# Nanobody designs against a Micromonosporaceae nucleoid-associated protein

The target was a nucleoid-associated protein from Micromonosporaceae: MSEPQQPTVEDLVAAGKAFEQQMRTAQAQLGNALVTGRSADGTVVVLASGLGQVKAVQVNPVVFDNRDAAALQDAIMQSIRAAGANAAALAREKMGPIEINLH

The starting nanobody, numbered sequentially along its chain, was: QVQLQESGGGSVQAGGSLTLSCAASGYTSSILAMGWFRQAPGKENEGVAAIITSSGSTTYADSVKGRFTISRDNAKDTVYLRMNSLKPEDTAIYYCASLSFGGTYSIGYDYWGQGTQVTVSS

Predicted complex (target, then binder):
């Protein structure tokens, strides 16, 4: 036998609580996660959380052999951009489709 | 190339304590971060704790804050997870992981251990 199809107020409250829990869980997971942003030449790595907080920057000393500040600056910018893009990608994965189950 | 070996797992009663160890070998000077993950039966892999090698900065999952402590002994290339006030919900296979300067992953960790079982009985 079919059940009534309209959601109750209790159904909508439950859906809202589930949504809050999904968001809290996702934010906690992102805060604990690490992403990297690497320059194309591999000389600079930026570590960030899934929430975008920068945690560390590491530079291969070989960058200083040519004393090329412009190349280093470009590698740093590439690494920062890559870290941001990777944090955003992880955020999309953890916050993906938000299901509100109305019955 | 980094190899990781966990040890220290076992069975303990609820409220008890265990300390896990993870020994790193290989190109350990390239390690930027190390962490602990766990997977309980029927559940997804969960990040538990992590430590950044350059700063010593740590992070913890909310479910373990105040009970678990990650630490690192740089001289031995070993990280520890001291687990206090253990609960049955902490029962899982615990994995050590590391992230290296020369790694290829953009999200998460490059190298993983084989895991050590922790069982907490009520």
């Amino acid at each position: 036998m079919s059940e009534p199809q309209q959601p109750t107020v209790e159904d909508l409250v439950a859906a809202g609580k589930a949504f809050e829990q999904q968001m809290r869980t996702a934010q906690a997971q992102l805060g604990n996660a690490l992403v990297t942003g690497r320059s194309a030449d591999g000389t600079v790595v930026v570590l960030a959380s899934g929430l975008g907080q920068v945690k560390a920057v590491q530079v291969n000393p070989v960058v200083f052999d040519n004393r090329d500040a412009a190349a280093l600056q470009d590698a740093i910018m590439q690494s920062i951009r890559a870290a941001g893009a990777n944090a955003a990608a992880l955020a999309r994965e953890k916050m993906g489709p938000i299901e509100i189950n109305l019955h | 190339q980094v190899q990781l070996q966990e040890s220290g797992g076992g069975s303990v009663q609820a409220g008890g304590s265990l300390t896990l160890s993870c020994a790193a070998s290989g190109y350990t000077s390239s390690i930027l971060a190390m962490g602990w993950f766990r997977q309980a039966p029927g559940k997804e892999n969960e990040g538990v704790a992590a430590i950044i090698t350059s700063s010593g900065s740590t992070t913890y999952a909310d479910s373990v804050k105040g009970r678990f402590t990650i630490s690192r002994d740089n001289a031995k290339d070993t990280v520890y997870l001291r687990m206090n006030s253990l609960k049955p919900e902490d029962t899982a296979i615990y994995y050590c992981a590391s992230l290296s300067f020369g790694g290829t992953y953009s999200i998460g960790y490059d190298y993983w251990g084989q895991g050590t079982q922790v069982t907490v009985s009520s």

Every structure and binding outcome here came from computer prediction, with nothing measured.

1. The first design gave the nanobody asparagine in place of both Ser100 and Tyr105, and glycine in place of Ser106, all in CDR3. Predicted binding was stronger, and this became the baseline. All three positions kept their backbone hydrogen bonds, while Asn105 added one to the target's Arg38 and the nanobody's Asp110 formed a salt bridge with that arginine. Smaller side chains at 105 and 106 may have let the loop settle differently, though no mutation could be credited alone.

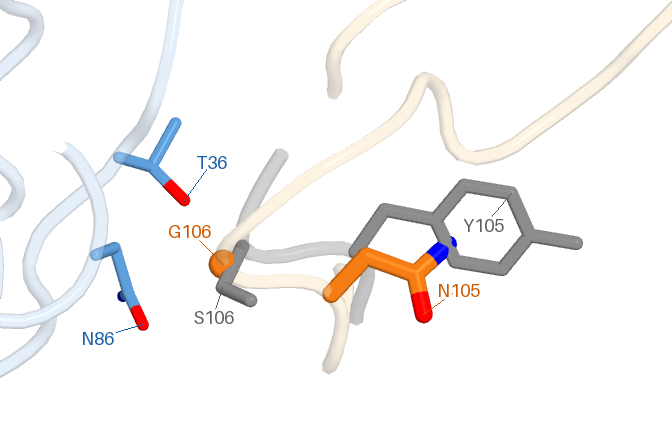
Glycine in place of Ser106 and asparagine in place of Tyr105, with old side chains gray, new ones orange, and target Thr36 and Asn86 blue. In every panel, a dashed line is a polar contact in that particular model; the text counts only contacts that most of the models share.

2. Next came alanine in place of Leu32, glutamine in place of Gly106 and histidine in place of Ile107. The design ranked far worse and could not be placed reliably on the target. Leu32 had rested against the target's Val45, Leu47 and Gln58, and Ile107 against its helix at Asn86, Ala89 and Leu90, so lost hydrophobic packing was a plausible cause.

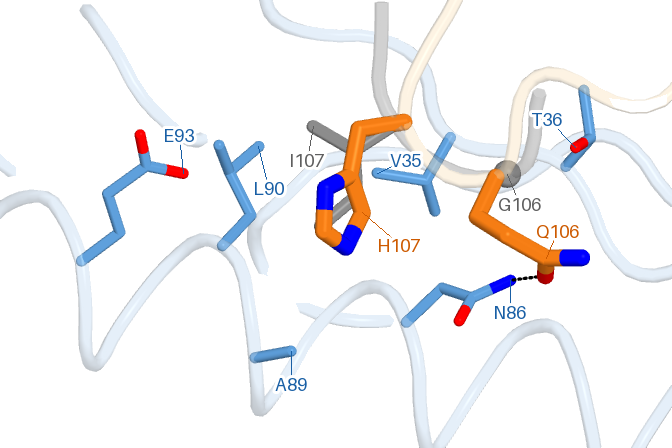
Histidine in place of Ile107 and glutamine in place of Gly106, with target Thr36, Asn86, Ala89 and Leu90.

3. With glycine in place of Ala50 and valine in place of Ile107, predicted binding was about the same, and the baseline stayed. Ala50 had only grazed the target's Leu34, leaving little to lose. The shorter valine still reached Leu90 on the target helix, and a new backbone hydrogen bond between nanobody Gly108 and target Leu34 perhaps offset its reduced packing.

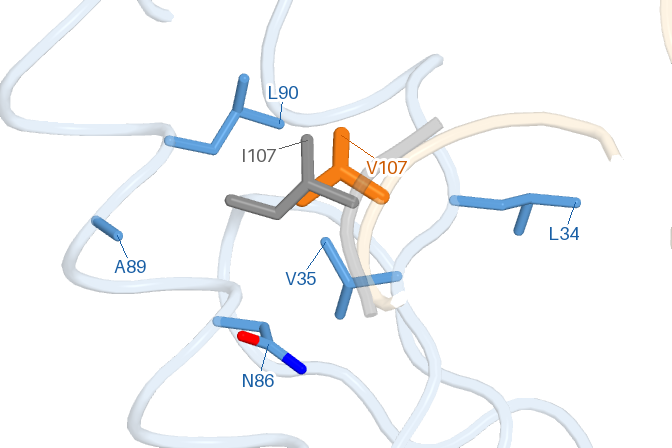
Valine in place of Ile107, with target Asn86, Ala89 and Leu90.

4. Isoleucine in place of Ala50, phenylalanine in place of Gly102 and glycine in place of Asp110 were strongly disfavored by the calculation. Ile50 gained contact with the target's Asn32 and Leu34, but Phe102 found almost nothing to lean on. Gly110 gave up the salt bridge to target Arg38, and that charge pairing may have mattered more than the added packing.

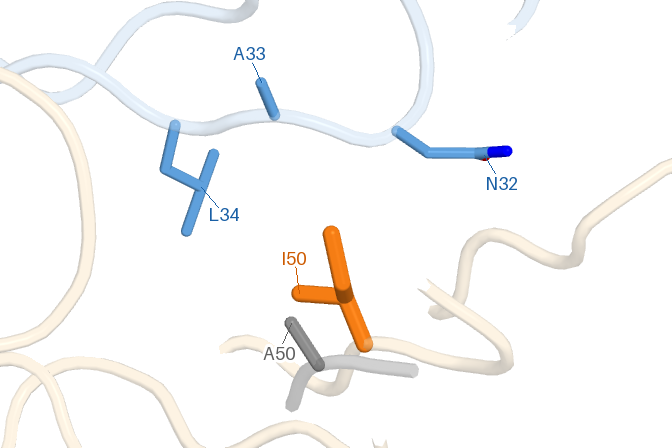
Isoleucine in place of Ala50, with target Asn32, Ala33 and Leu34.

5. This design carried proline in place of Gly103 and phenylalanine in place of Gly106. Predicted binding was far weaker, and no dependable pose emerged. The glycines had made backbone hydrogen bonds to the target's Arg38 and Thr36, respectively. Proline restricts the backbone and phenylalanine needs room, so either could have disturbed the loop's fit along that strand.

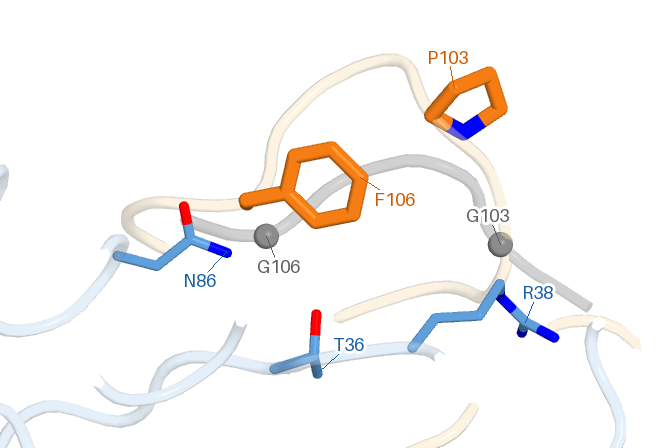
Phenylalanine in place of Gly106 and proline in place of Gly103, with target Thr36, Arg38 and Asn86.

6. With lysine in place of Gly106 and phenylalanine in place of Tyr109, the nanobody ranked far worse. Phe109 leaned on the target's Leu34, while Lys106 kept the backbone bond to target Thr36 and reached target Asn86. However, the neighboring Ile107 lost the target's Asn86 and Ala89, and framework Tyr60 lost its hydrogen bond to target Asn32. The new contacts apparently did not repay those losses.

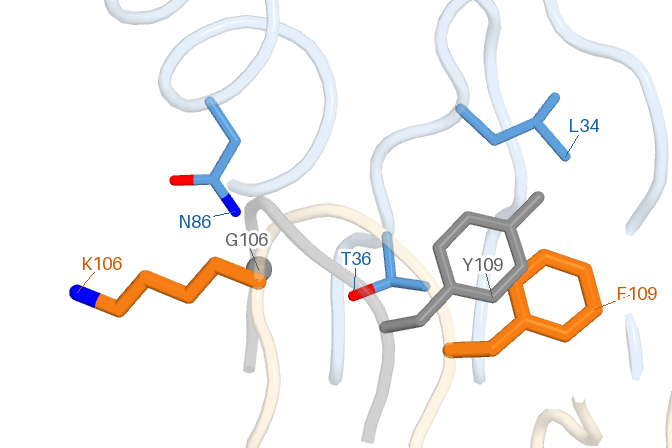
Lysine in place of Gly106 and phenylalanine in place of Tyr109, with target Leu34, Thr36 and Asn86.

7. In CDR2, methionine in place of Ile52 and histidine in place of Ser54 made predicted binding much weaker. Ile52 had sat against the target's Leu34 and Lys55, whereas methionine met its Leu47 and Gln58, and histidine its Gln58, Asn60 and Pro61. Nanobody Tyr60 again lost its hydrogen bond, and nanobody Phe101 lost touch with target Thr43. The longer side chains may have nudged the interface out of position.

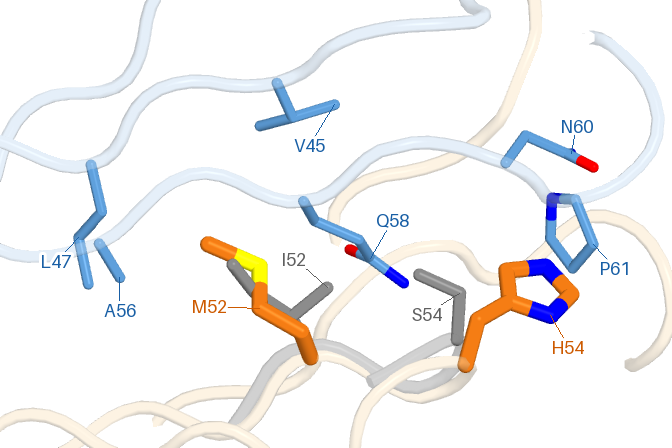
Methionine in place of Ile52 and histidine in place of Ser54, with the old binder laid onto the new pose beside target Leu47, Gln58, Asn60 and Pro61.

8. The mutations here were tryptophan in place of Leu32 and aspartate in place of Gly103. The calculation strongly disfavored them. Tryptophan kept leucine's partners and added the target's Thr36 and Val46, but the pose shifted, and nanobody positions 101 and 103 lost their backbone hydrogen bonds to target Arg38. Either the bulky ring or the loss of a flexible glycine could have caused that shift.

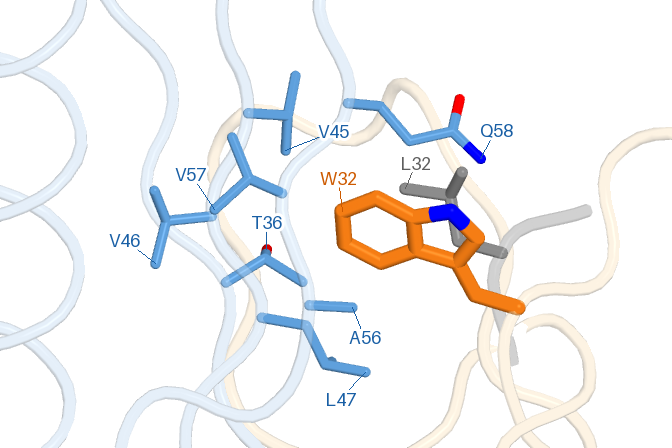
Tryptophan in place of Leu32, with target Thr36, Val45, Val46, Leu47 and Gln58.

9. Tyrosine in place of both Leu32 and Thr104, with methionine in place of Ser54, ranked far worse. The modelled complex was too uncertain to read new contacts from. Ser54 and Thr104 had only skimmed the target, whereas Leu32 had fitted against its Val45 and Leu47, where a larger ring with a polar tip may have been awkward.

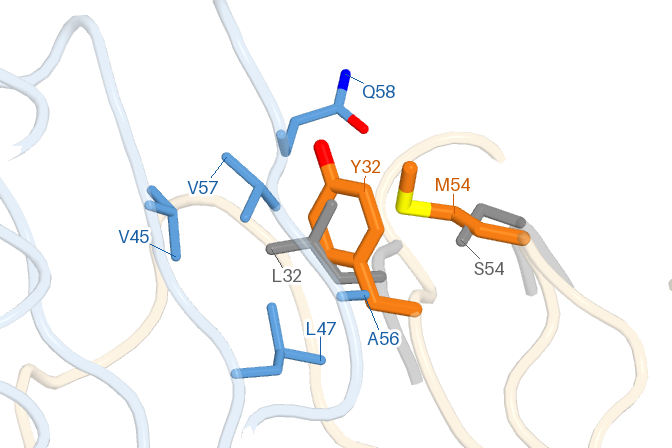
Tyrosine in place of Leu32 and methionine in place of Ser54, with target Val45, Leu47, Ala56 and Gln58.

10. Isoleucine in place of Leu99 and serine in place of Gly106 left the ranking essentially unchanged, and the baseline stood. Ile99 kept the target's Leu34 and traded its Thr36 for Leu47. Serine preserved the backbone bond to target Thr36 and touched target Asn86, which nanobody Ile107 released. These modest changes seemed to redistribute packing without improving it.

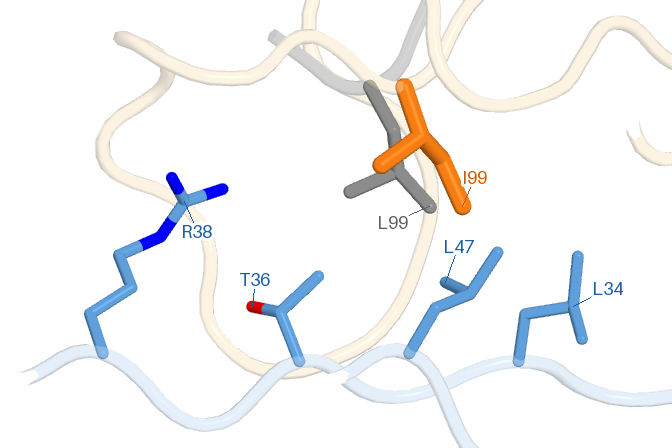
Isoleucine in place of Leu99, with target Leu34, Thr36 and Leu47.

11. With threonine in place of Ser54, glutamate in place of Phe101 and arginine in place of Gly106, predicted binding was far weaker. Phe101 had spread across the target's Thr43, Val45, Gln58, Val59 and Asn60, but glutamate retained only the backbone hydrogen bond to target Arg38. Thr54 remained peripheral, and Arg106 reached target Asn86. Exchanging a broad ring for a charge over an uncharged patch probably contributed.

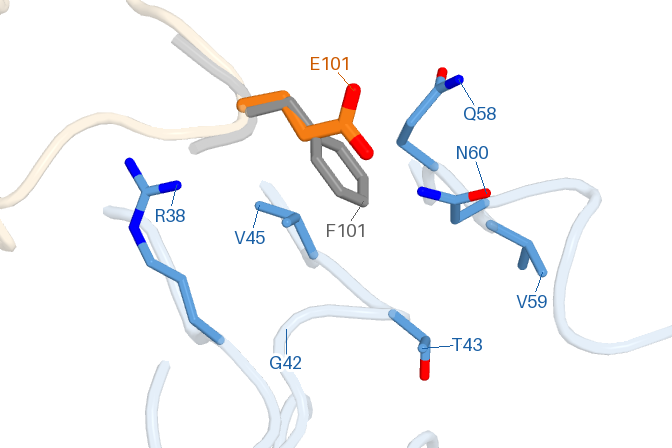
Glutamate in place of Phe101, with target Arg38, Thr43, Val45, Gln58, Val59 and Asn60.

12. Isoleucine in place of Leu99 and arginine in place of Ile107 were favored by the calculation, and both entered the baseline. Ile99 lay against the target's Leu34 and Leu47, and Arg107 against its Asn86 and Ala89, though not Leu90. Arginine's long stem can pack while its charged tip stays in water, which may have suited this partly polar helix surface. Ile99 had brought no net gain in design 10, but neither mutation was tested alone.

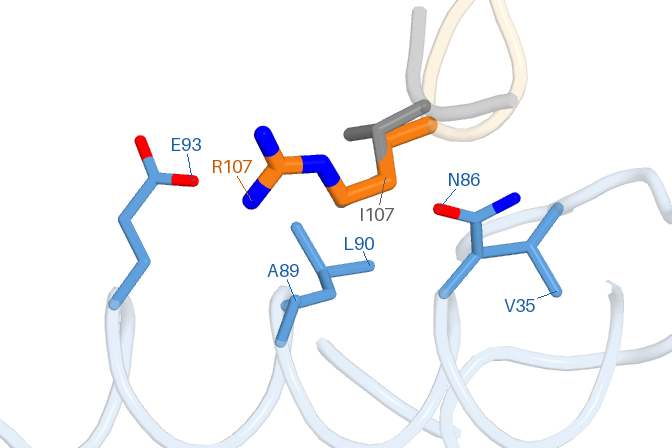
Arginine in place of Ile107, with target Asn86, Ala89, Leu90 and Glu93.

13. That baseline then received proline in place of Ile52, threonine in place of Ser54 and leucine in place of Gly106. The result ranked far worse. Proline met the target's Ala56, abandoning isoleucine's contacts with its Leu34, Leu47 and Lys55. Thr54 hydrogen-bonded to target Gln58 and Leu106 touched target Asn86, but nanobody Asp110 lost its salt bridge. The losses presumably outweighed the gains.

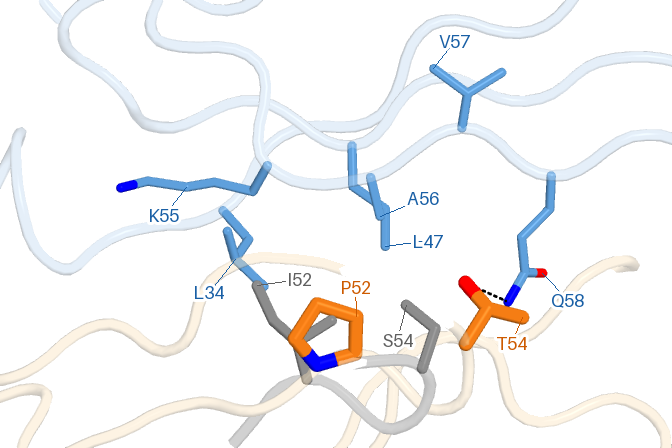
Proline in place of Ile52 and threonine in place of Ser54, with target Leu34, Leu47, Lys55, Ala56 and Gln58.

14. Glutamine in place of Asn100 and aspartate in place of Phe101 gave weaker predicted binding. Both positions kept their backbone hydrogen bonds to target Arg38, but the ring's packing around target Val45 vanished, as did the salt bridge from nanobody Asp110. As in design 11, backbone bonding appeared insufficient without the aromatic side chain.

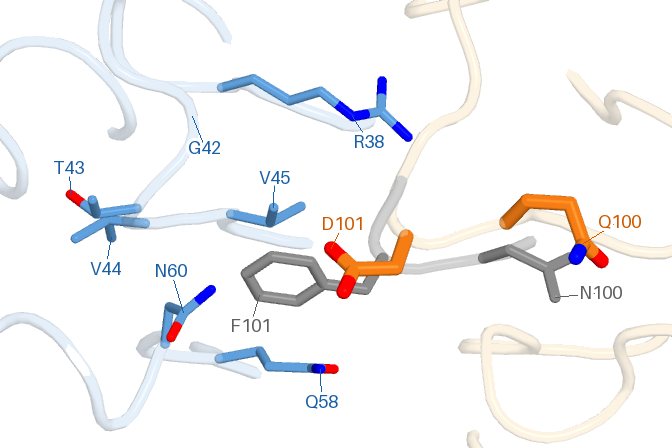
Aspartate in place of Phe101 and glutamine in place of Asn100, with target Arg38, Thr43, Val45 and Gln58.

15. Serine in place of Ile99 came with valine in place of Arg107, and the pair was heavily disfavored by the calculation. Serine only brushed the target leucines, 34 and 47, that isoleucine had covered. Valine touched the target's Leu90 instead of Asn86 and Ala89, and nanobody Phe101 lost its bond to target Arg38. Since valine had been tolerated in design 3, the small, polar serine was a reasonable suspect, although removing arginine could also have counted.

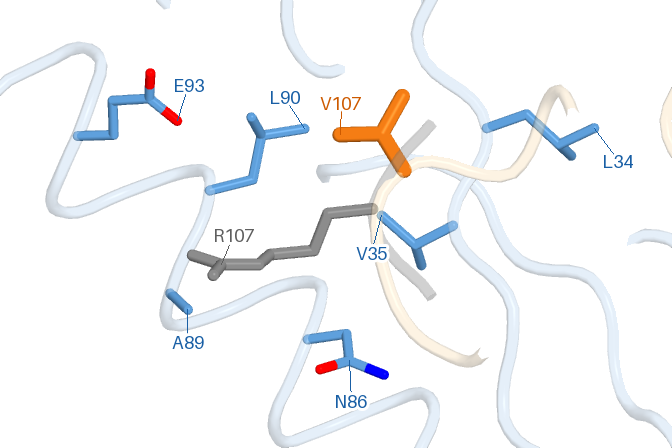
Valine in place of Arg107, with target Asn86, Ala89 and Leu90.

16. A design with serine in place of Leu32, glutamine in place of Ser54 and asparagine in place of Arg107 ranked much worse. Ser32 hydrogen-bonded to the target's Gln58 but no longer covered its Val45, and Gln54 stayed at the margin. Asn107 made no lasting contact with the target. Short polar side chains at 32 and 107 seemed unable to replace the packing of longer ones.

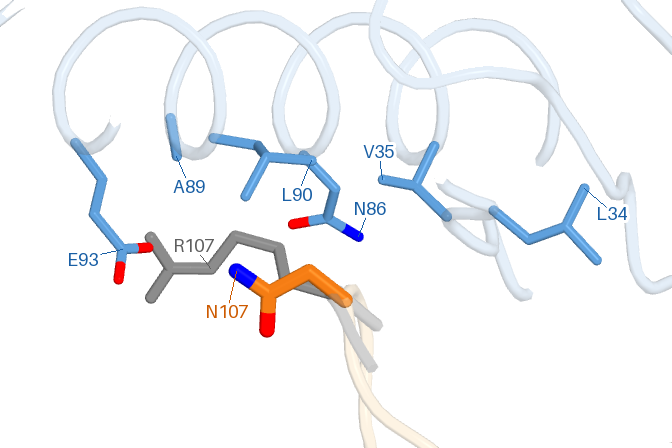
Asparagine in place of Arg107, with target Asn86, Ala89 and Leu90.

17. With serine in place of Thr104, tyrosine in place of Gly106 and valine in place of Arg107, predicted binding was weaker. Position 104 still hardly met the target. Tyr106 kept the backbone bond to target Thr36 and leaned on target Asn86, while valine again reached only the target's Leu90. That arrangement apparently suited the helix less well than glycine followed by arginine.

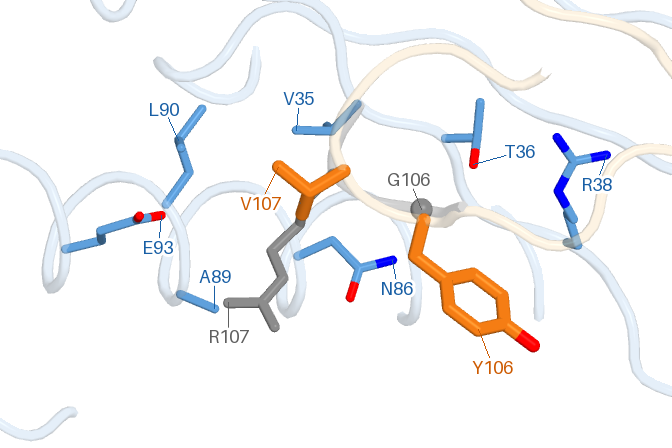
Valine in place of Arg107 and tyrosine in place of Gly106, with target Thr36, Asn86, Ala89 and Leu90.

18. Valine in place of Ile52, proline in place of Gly103 and tyrosine in place of Gly106 were strongly disfavored by the calculation. Valine held the target's Leu47 but fell short of its Leu34 and Lys55, while Tyr106 still bonded to target Thr36. Nanobody positions 101 and 103 lost their backbone bonds to target Arg38 as the intervening Gly102 gained one, suggesting a rearranged loop.

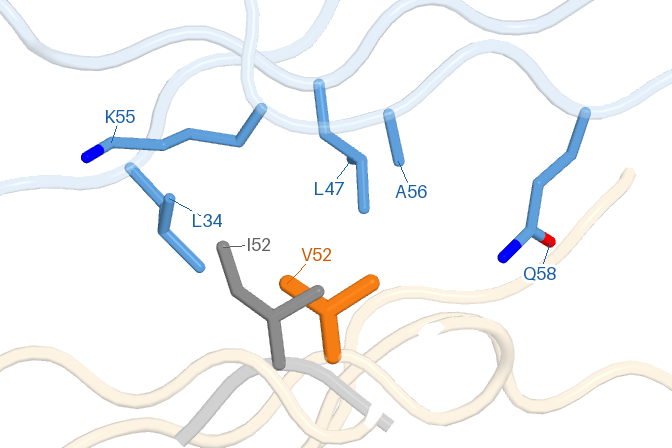
Valine in place of Ile52, with target Leu34, Leu47 and Lys55.

19. Glycine in place of Asn100, arginine in place of Tyr109 and glutamine in place of Asp110 ranked far worse, yielding no trustworthy pose. Asn100 and Asp110 had both engaged the target's Arg38. Removing the negative charge and adding a positive one next door may have made the loop inhospitable to that arginine.

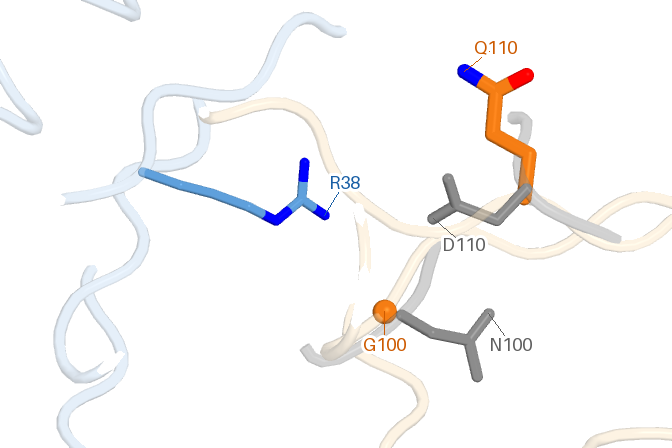
Glutamine in place of Asp110 and glycine in place of Asn100, with the variant laid onto the earlier design's pose beside target Arg38.

The best overall was design 12, which ranked far better than the start. It carried Asn100, Asn105 and Gly106 from design 1, together with Ile99 and Arg107, and its interface was predicted with confidence.

Its sequence was: QVQLQESGGGSVQAGGSLTLSCAASGYTSSILAMGWFRQAPGKENEGVAAIITSSGSTTYADSVKGRFTISRDNAKDTVYLRMNSLKPEDTAIYYCASINFGGTNGRGYDYWGQGTQVTVSS

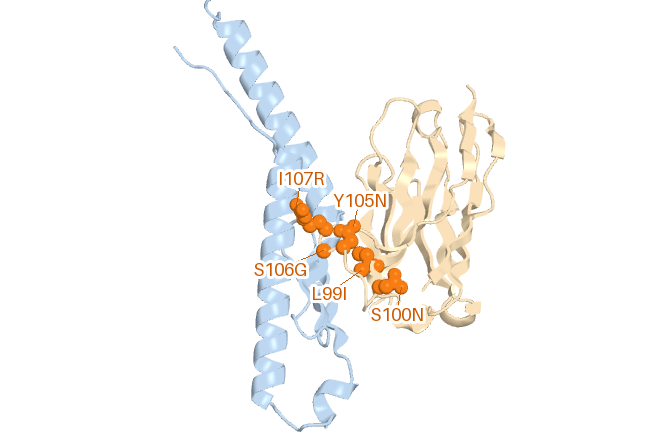
The whole final complex, with the target pale blue, the nanobody pale orange and side chains that differ from the start as orange spheres.

So what did this target want from a binder? Mutations always came in groups, so the preferences at individual positions remained inferences. The predictions favored a CDR3 whose backbone followed the target strand, with nanobody Asn105 and Gly106 bonded to target Thr36, and nanobody Asn100, Phe101 and Gly103 to target Arg38. They favored glycine at 103, a very small residue at 106, where serine was tolerated, and an acidic side chain at 110 to pair with that arginine.

Around those bonds, the predictions favored an aromatic ring at nanobody position 101, over the target's Thr43, Val45 and Gln58 to Asn60. They preferred medium-sized aliphatic side chains on the target's Leu34, Val45 and Leu47, supplied by leucine at 32, isoleucine at 52 and isoleucine or leucine at 99. At 107, the best design laid a long arginine against the target's Asn86 and Ala89.

The calculation disfavored designs with an acid at nanobody position 101, proline or aspartate at 103, a large residue at 106, or no negative charge at 110. The same held for those that replaced Ile52, shrank the side chain at 32 or 99, or put a ring at 32. Extra contacts did not by themselves strengthen predicted binding, especially when they came at the expense of existing packing or the bonds to the target's Arg38.